# Designing a nanobody against a bacterial DUF488 family protein

The target, a DUF488 family protein: MTDIRIKRIYEDAAESDGYRALVDRLWPRGISKDRAQLDEWAKDLSPSDEMRKEFGHDEDAWPHFQKAYRQHLTAKACQERMRELLEAAGDGALTLLFAAKNEERNNAIVLKDALEDMKSP

The starting binder, a 120-residue nanobody: QVQLQESGGGLVQPGGSLRLSCAASGFTLSSYSMYWVRQAPEKGLEWVSTIYKDGSTKYYKDSVKGRFTVSRDNAKNTLYLQMNSLKPEDAAQYYCATYIPSPDGGEYYRGQGTQVTVSS

Predicted complex (target, then binder):
């Protein structure tokens, strides 16, 4: 079973991170490609620009954002990409990287929950 | 252009061994995590093994642990899967795979595969 984690991209990369995937739509400010040490920029699994702008301006929009983003991830193309992420990490770690300061309410948490549901047969 | 070419498949008896190769071109294999997947006729794609880009961190599907070994040769830009104690349930088309990032988000690559047949 894949061990799915989240981590701010501004924290140092570690070997224990396993497969490192950036799940933001925009490249984070102040992070070079060399520092990021990404295995994948999963831009296609990130929230749409509309979802991102709506959430970023209103913290009370969190329940709506969770619902909209979860629904977006049910698309066949997203489901295929999510399975590829799990396959790439295998039984190791998959670390979802994000830039947001709020570590408890962000896009990576929503994607993590969706990937956890996909792991369960 | 990025290309993966698997080879080394064949017909073996139960308990036999095969060594699969995956020759990479158009990219440096050691810059990316690499993995093996397989597909049997009655199943979808099934993950088999991953080797992380550090070259030493390796993971295996439980059913192949102790029998299969993933490795790479950076000088030859080639990934390997040593398969020992083969069982009928290991019969499948075997593919190597990787994801290569790009400014447009990157792309998933998988070769054409090599067939492993295990017969009594």
């Amino acid at each position: 079973m894949t061990d799915i984690r989240i981590k701010r991209i501004y924290e140092d990369a570690a070997e224990s991170d396993g497969y490192r995937a950036l799940v933001d739509r925009l490249w984070p400010r102040g992070i070079s490609k060399d520092r990021a040490q990404l295995d994948e920029w999963a831009k296609d699994l990130s929230p749409s620009d509309e979802m991102r702008k709506e959430f970023g301006h209103d913290e009370d929009a969190w329940p709506h954002f969770q619902k909209a983003y979860r629904q977006h991830l049910t698309a066949k193309a997203c489901q295929e990409r999510m399975r590829e992420l799990l396959e790439a990490a295998g039984d190791g770690a998959l670390t979802l990287l994000f830039a947001a300061k709020n570590e408890e309410r962000n896009n990576a948490i929503v994607l993590k929950d969706a990937l956890e549901d996909m792991k369960s047969p | 252009q990025v290309q993966l070419q698997e080879s080394g498949g064949g017909l073996v008896q139960p308990g036999g061994s095969l060594r699969l190769s995956c020759a990479a071109s158009g990219f440096t294999l050691s810059s990316y995590s690499m993995y093996w997947v397989r597909q049997a006729p009655e199943k979808g794609l099934e993950w088999v093994s991953t080797i992380y880009k550090d070259g030493s961190t390796k993971y295996y599907k439980d059913s192949v642990k102790g029998r299969f070994t993933v490795s790479r040769d950076n000088a030859k830009n080639t990934l390997y899967l040593q398969m020992n104690s083969l069982k009928p349930e290991d019969a499948a088309q075997y593919y190597c795979a990787t994801y290569i990032p790009s400014p447009d988000g990157g792309e998933y690559y998988r070769g054409q595969g090599t067939q492993v047949t295990v017969s009594s």

Numbering is sequential along each chain rather than by an antibody scheme. The target site includes helical residues such as Glu15, Glu84, Glu87 and Ala88, strand residues Tyr19, Arg20 and Ala93, and loop residues such as Gly18, Asp39 and Glu40.

None of these binders was made or tested; all structures and binding effects are predictions. Each candidate adds substitutions to the reference, the best binder so far. Initially that is the starting nanobody, which cannot be placed reliably on the target.

1. If we change tyrosine 32 to serine in CDR1 and tyrosine 52 to isoleucine in CDR2, does binding go down? No, predicted binding rises sharply, and this becomes the reference. The binder now has a defined pose, with Ile52 against the target's Gly18 and Tyr19, while Ser32 makes no lasting contact. A compact hydrophobic side chain may suit that patch, though either substitution could be responsible.

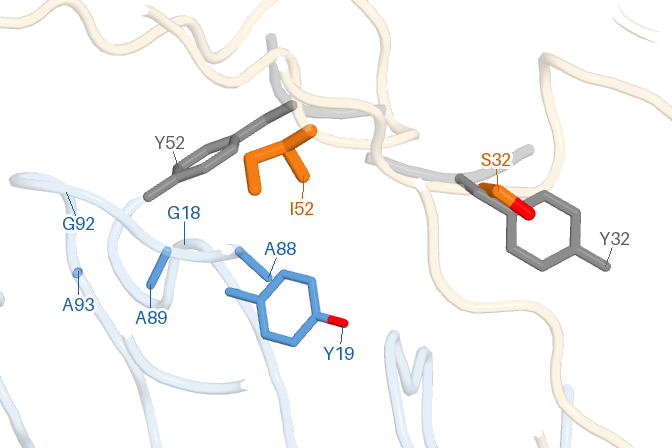
Tyrosine 52 to isoleucine and tyrosine 32 to serine, with old side chains gray, new ones orange and target residues, including Gly18 and Tyr19, blue. The close-ups each come from a single predicted structure, whose polar contacts are dashed; the description keeps to bonds found in a majority of the models.

2. Is it worth changing leucine 29 to isoleucine in CDR1 and tyrosine 108 to valine in CDR3? Probably, yes: a gain is predicted, and both are carried forward. Neither side chain at 29 steadily touches the target. Tyr108 contacts target Glu40 and Glu84 and hydrogen-bonds to Glu40 and the Leu85 backbone, whereas valine keeps only the Glu84 contact. These losses do not explain the gain.

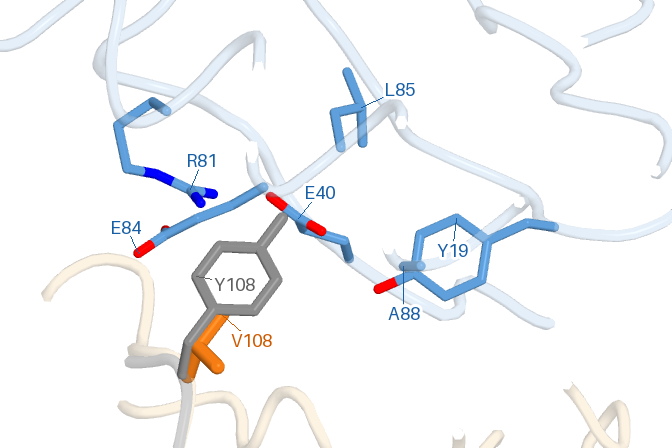
Tyrosine 108 to valine, with target Glu40, Glu84 and Leu85.

3. Does changing tyrosine 99 to leucine and valine 108 to arginine, both in CDR3, make the association less stable? Yes, the modelled association is far less stable. Arg108 adds salt bridges to target Glu84 and Glu87, while Leu99 still touches target Glu40 but loses Arg81. The tyrosine's broad ring may matter more than exposed charge pairs, which compete with water.

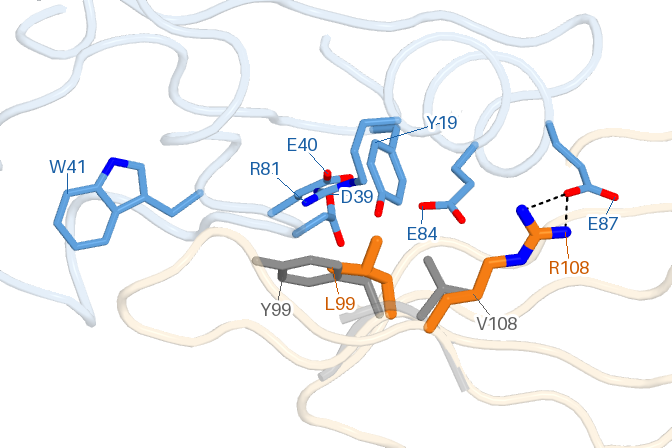
Tyrosine 99 to leucine and valine 108 to arginine, with target Glu40, Arg81, Glu84 and Glu87.

4. Could tyrosine 35 to glutamate in CDR1, with threonine 50 to methionine and aspartate 54 to asparagine in CDR2, boost affinity? No, predicted affinity falls steeply, and no reliable pose remains. In the reference, Tyr35 rests on target Glu87 and Ala88, and Thr50 hydrogen-bonds to the Ala88 backbone. Losing these and placing an acid beside Glu87 may outweigh any relief of repulsion between binder Asp54 and target Glu15.

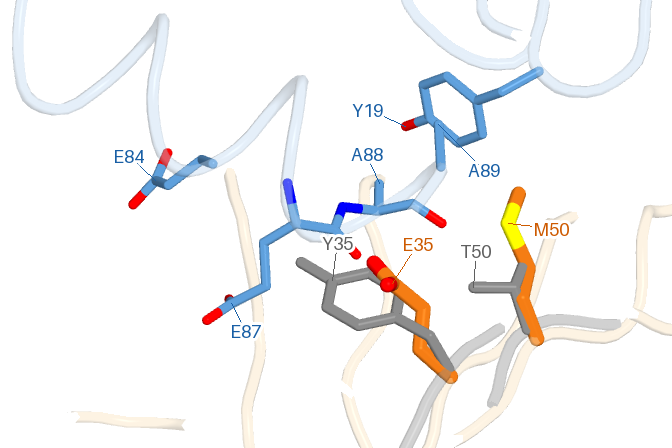
Tyrosine 35 to glutamate and threonine 50 to methionine, overlaid on the reference pose, with target Glu87 and Ala88.

5. Would one expect serine 56 to glutamine in CDR2 and glycine 105 to arginine in CDR3 to weaken binding? No, comparable binding is expected, and the reference stays. Either residue at 56 only grazes target Glu15, and neither at 105 holds a contact, which may explain the tolerance.

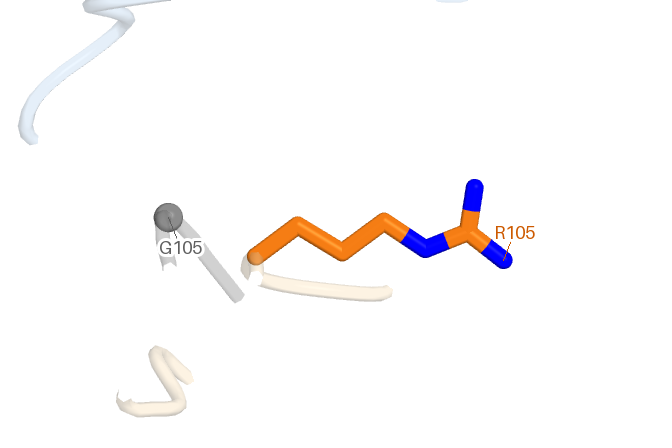
Glycine 105 to arginine, with the reference overlaid on the new pose and no target residue near enough to draw.

6. Would threonine 50 to tyrosine with glycine 105 to asparagine bind more weakly or more strongly? Much more weakly, by prediction, and the pose becomes uncertain. Gly105 has no steady contact to lose, so suspicion falls on position 50, where a bulky ring probably cannot reproduce threonine's short hydrogen bond to the target's Ala88 backbone.

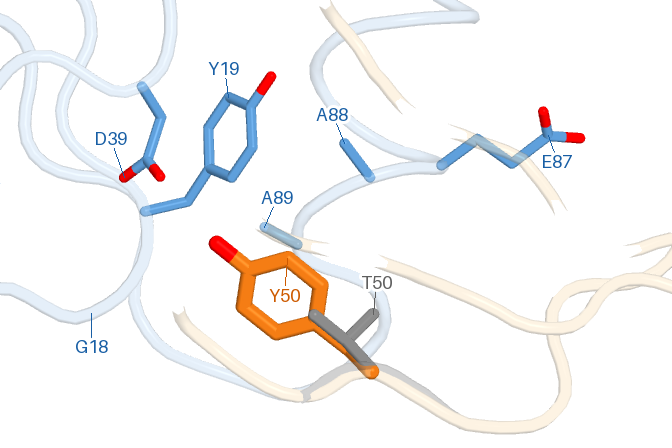
Threonine 50 to tyrosine, overlaid on the reference pose, with target Tyr19 and Ala88.

7. If we change serine 31 to lysine and serine 33 to asparagine in CDR1, does binding drop? Yes, computed binding drops heavily, leaving no dependable pose. Ser31 has no regular partner, but Ser33 sits against target Tyr19 and hydrogen-bonds to Asp39. Asparagine can also donate hydrogen bonds, yet may be too large here.

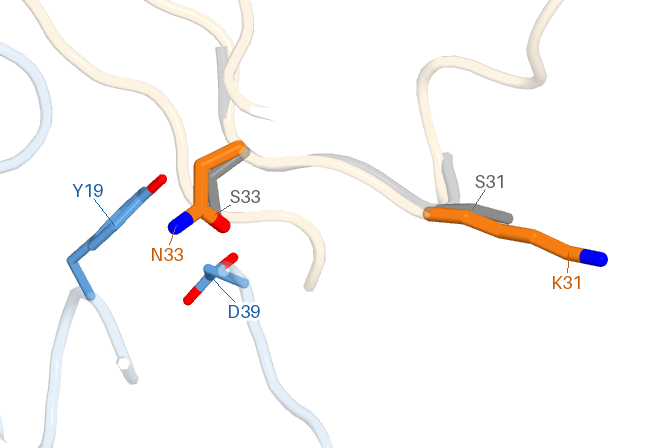
Serine 33 to asparagine and serine 31 to lysine, overlaid on the reference pose, with target Tyr19 and Asp39.

8. Is serine 33 to asparagine worthwhile alongside tyrosine 35 to asparagine? Probably not; binding is predicted to fall greatly, and the binder cannot be placed with confidence. Besides disturbing Ser33's bond to target Asp39, this replaces the ring covering target Glu87 and Ala88 with a small amide that presumably buries less surface.

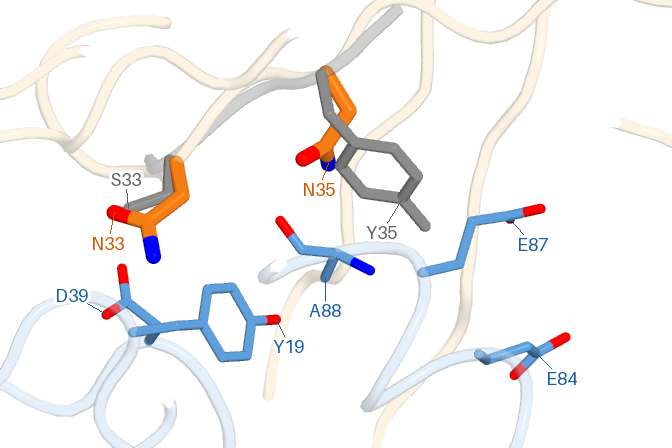
Tyrosine 35 and serine 33 each to asparagine, overlaid on the reference pose, with target Asp39, Glu87 and Ala88.

9. Does threonine 57 to tyrosine in CDR2, with valine 108 to glutamate, destabilize the complex? Yes, it is predicted to be far less stable, with no clear pose. Val108 lies against target Glu84, so an acid there may be repelled. Thr57 only brushes target Glu15, though a large ring could also fit poorly.

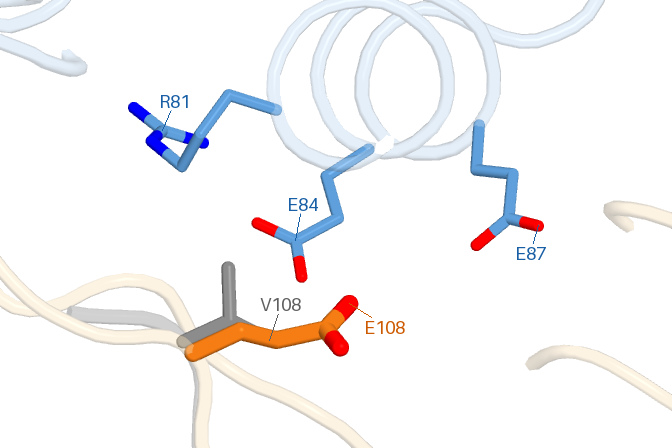
Valine 108 to glutamate, with target Arg81, Glu84 and Glu87.

10. Could serine 33 to asparagine, isoleucine 52 to tyrosine and tyrosine 99 to leucine strengthen binding? No, predicted binding is much weaker and the pose unresolved. The replaced residues touch target Tyr19 and Asp39, Gly18 and Tyr19, and Glu40 and Arg81, respectively. With all three CDRs altered, no single substitution can be blamed.

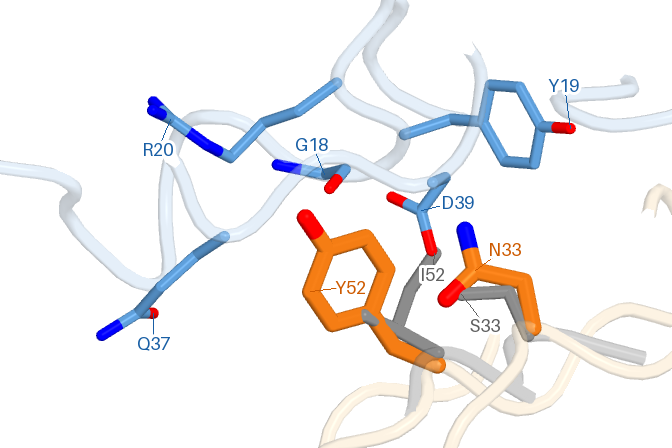
Isoleucine 52 to tyrosine and serine 33 to asparagine, overlaid on the reference pose, with target Gly18, Tyr19 and Asp39.

11. Would one anticipate poorer binding from isoleucine 52 to tyrosine with threonine 57 to isoleucine? Yes, far poorer binding is predicted. Tyr52 keeps target Gly18 and bonds to the Ala89 backbone but loses Tyr19, while position 57 leaves target Glu15. Binder Trp47 and Thr50 now bond to the target's Glu87 backbone, and binder Lys53 trades packing on target Gln37 for a salt bridge with Asp39. The bonds from Ser33 to target Asp39 and Thr50 to target Ala88 disappear. The larger ring seems to shift the interface into a poorer fit.

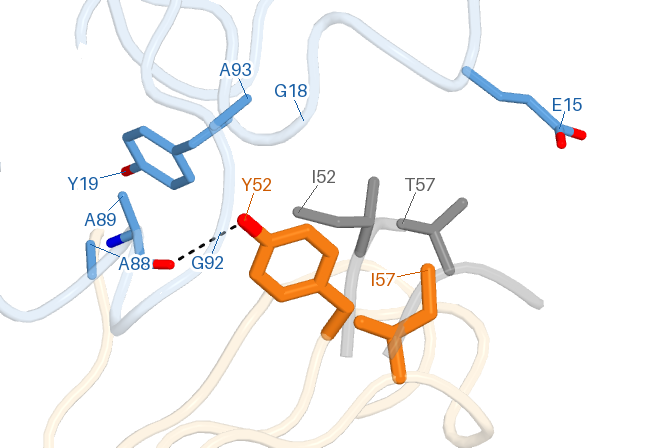
Isoleucine 52 to tyrosine and threonine 57 to isoleucine, with target Glu15, Gly18, Tyr19 and Ala89.

12. Would serine 33 to asparagine with tyrosine 35 to aspartate weaken or strengthen binding? A severe weakening is predicted, with no trustworthy pose. Ser33's fit against target Tyr19 and Asp39 is again at stake, and aspartate would replace aromatic packing with a negative charge near target Glu87.

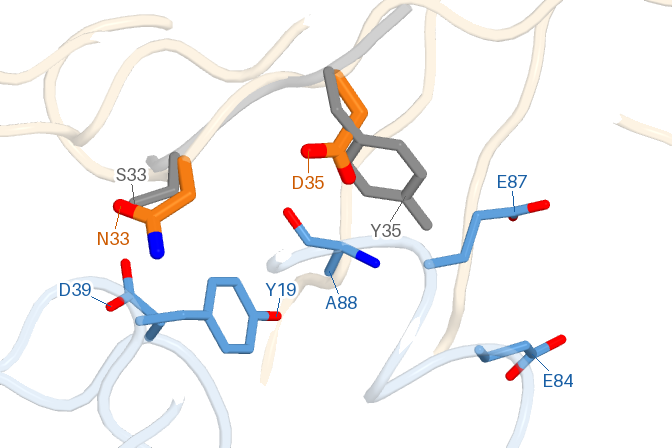
Tyrosine 35 to aspartate and serine 33 to asparagine, overlaid on the reference pose, with target Tyr19, Asp39 and Glu87.

13. If we change isoleucine 52 to methionine, tyrosine 59 to lysine and glycine 105 to alanine, does binding decline? Yes, modelled binding plunges and the placement becomes unreliable. Gly105 has no steady partner, but in CDR2, Ile52 and Tyr59 together cover target Gly18, Tyr19 and Gly92. Glycines leave their backbone accessible, and flexible side chains may cover it less well than branched or aromatic ones.

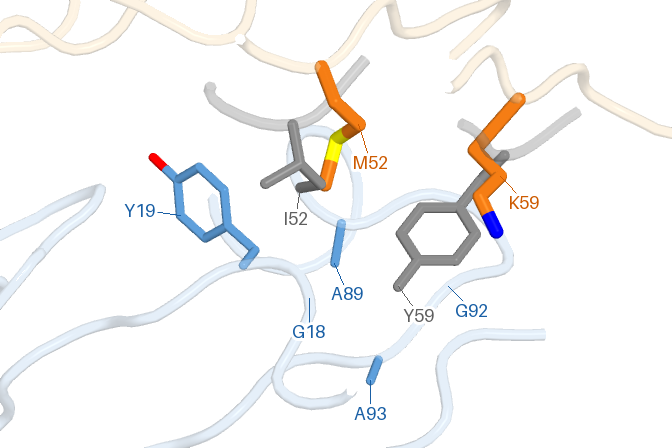
Isoleucine 52 to methionine and tyrosine 59 to lysine, with target Gly18, Tyr19 and Gly92.

14. Is it worth combining tyrosine 99 to leucine, serine 102 to threonine and valine 108 to arginine in CDR3? Probably not; a large loss is predicted. Leu99 touches target Tyr19 instead of Glu40 and Arg81, and position 102 remains without a stable contact. Arg108 again pairs with target Glu84 and Glu87, so added salt bridges do not guarantee improvement.

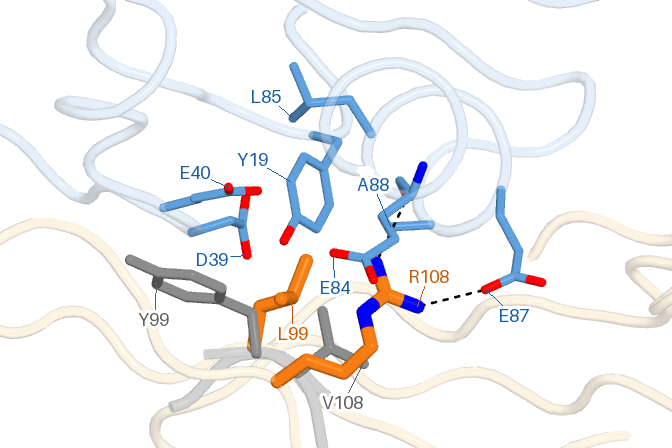
Tyrosine 99 to leucine and valine 108 to arginine, with target Tyr19, Glu40, Glu84 and Glu87.

15. Do threonine 50 to tyrosine and lysine 53 to valine in CDR2 loosen the association? Yes, it is computed to be far weaker, without a settled pose. Thr50 bonds to the target's Ala88 backbone, while Lys53 leans on target Gln37 and bonds to the Leu38 backbone. Tyrosine may crowd the first site, and valine's side chain cannot hydrogen-bond at the second.

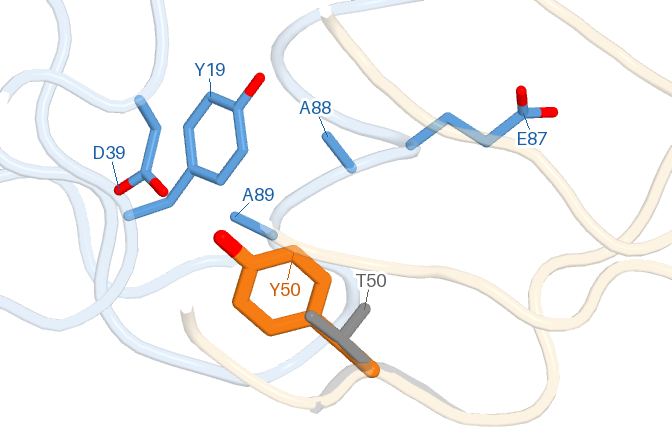
Threonine 50 to tyrosine, overlaid on the reference pose, with target Glu87, Ala88 and Ala89.

16. Could lysine 53 to serine, threonine 57 to serine and valine 108 to asparagine raise affinity? No, predicted affinity is much lower. The new residues hydrogen-bond to target Asp39, Glu15 and Glu84, respectively. However, position 53 gives up target Gln37 and Leu38, binder Val37 and Arg110 lose target Glu87, and binder Tyr59 loses target Gly18. The new bonds apparently cannot repay the lost packing and charge pairing.

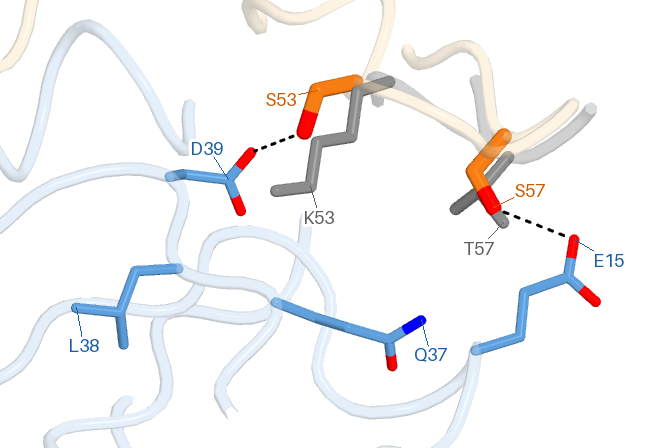
Lysine 53 and threonine 57 each to serine, with target Glu15, Gln37, Leu38 and Asp39.

17. Would one expect lysine 53 to arginine and threonine 57 to isoleucine, with glutamate 107 to lysine in CDR3, to impair binding? No, better binding is expected, and this becomes the reference. Arg53 leaves target Gln37 and Leu38 to form a salt bridge with Asp39, bond to the Gly18 backbone and lie against Arg20 despite their like charges. Ile57 rests more fully on target Glu15, binder Tyr59 gains a bond to the target's Ala93 backbone, and binder Asp54 is no longer close to Glu15. Position 107 still holds no contact, though lysine may complement this acidic site. The individual contributions remain unseparated.

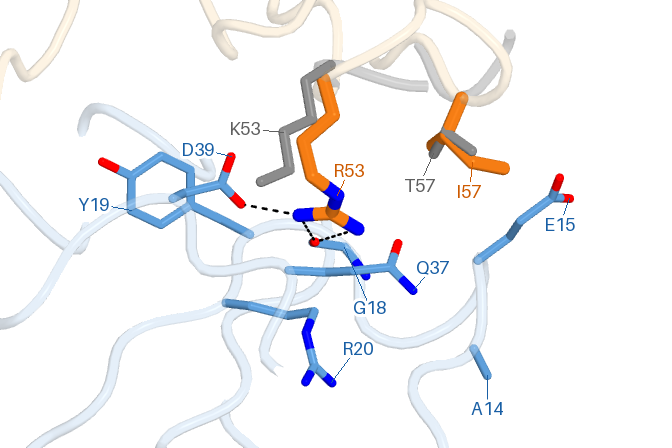
Lysine 53 to arginine and threonine 57 to isoleucine, with target Glu15, Gly18, Arg20 and Asp39.

The best design is candidate 17, which also carries the substitutions of candidates 1 and 2: QVQLQESGGGLVQPGGSLRLSCAASGFTISSSSMYWVRQAPEKGLEWVSTIIRDGSIKYYKDSVKGRFTVSRDNAKNTLYLQMNSLKPEDAAQYYCATYIPSPDGGKVYRGQGTQVTVSS

It has a confidently modelled interface and is predicted to bind far better than the starting nanobody.

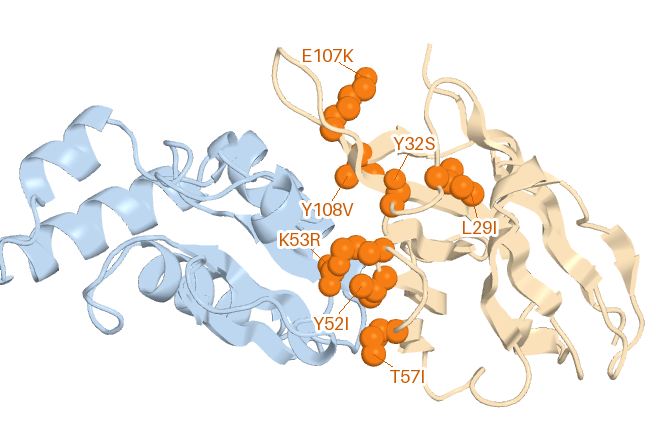
The final complex, with the target pale blue, the binder pale orange and side chains that differ from the start as orange spheres.

The predictions favor a binder with small hydroxyl side chains at 33 and 50, bonding to target Asp39 and the Ala88 backbone, and isoleucine at 52 against target Gly18 and Tyr19. They favor tyrosines at 35, 59 and 99, covering the target around Ala88, Gly92 and Glu40, respectively. Around these, the best design sets Arg53 against target Asp39, Ser56 and Ile57 against target Glu15, and Val108 against target Glu84. Its framework residues Val37 and Trp47 add packing on target Glu87, Gly90 and Asp91.

The predictions disfavor candidates with asparagine at 33, bulk at 50, tyrosine or methionine at 52, short side chains at 53, charged or amide residues at 108, or replacements for those three tyrosines. Because the substitutions come in groups, these preferences are inferences. Overall, they favor preserving close packing and backbone hydrogen bonds over trading them for new polar contacts.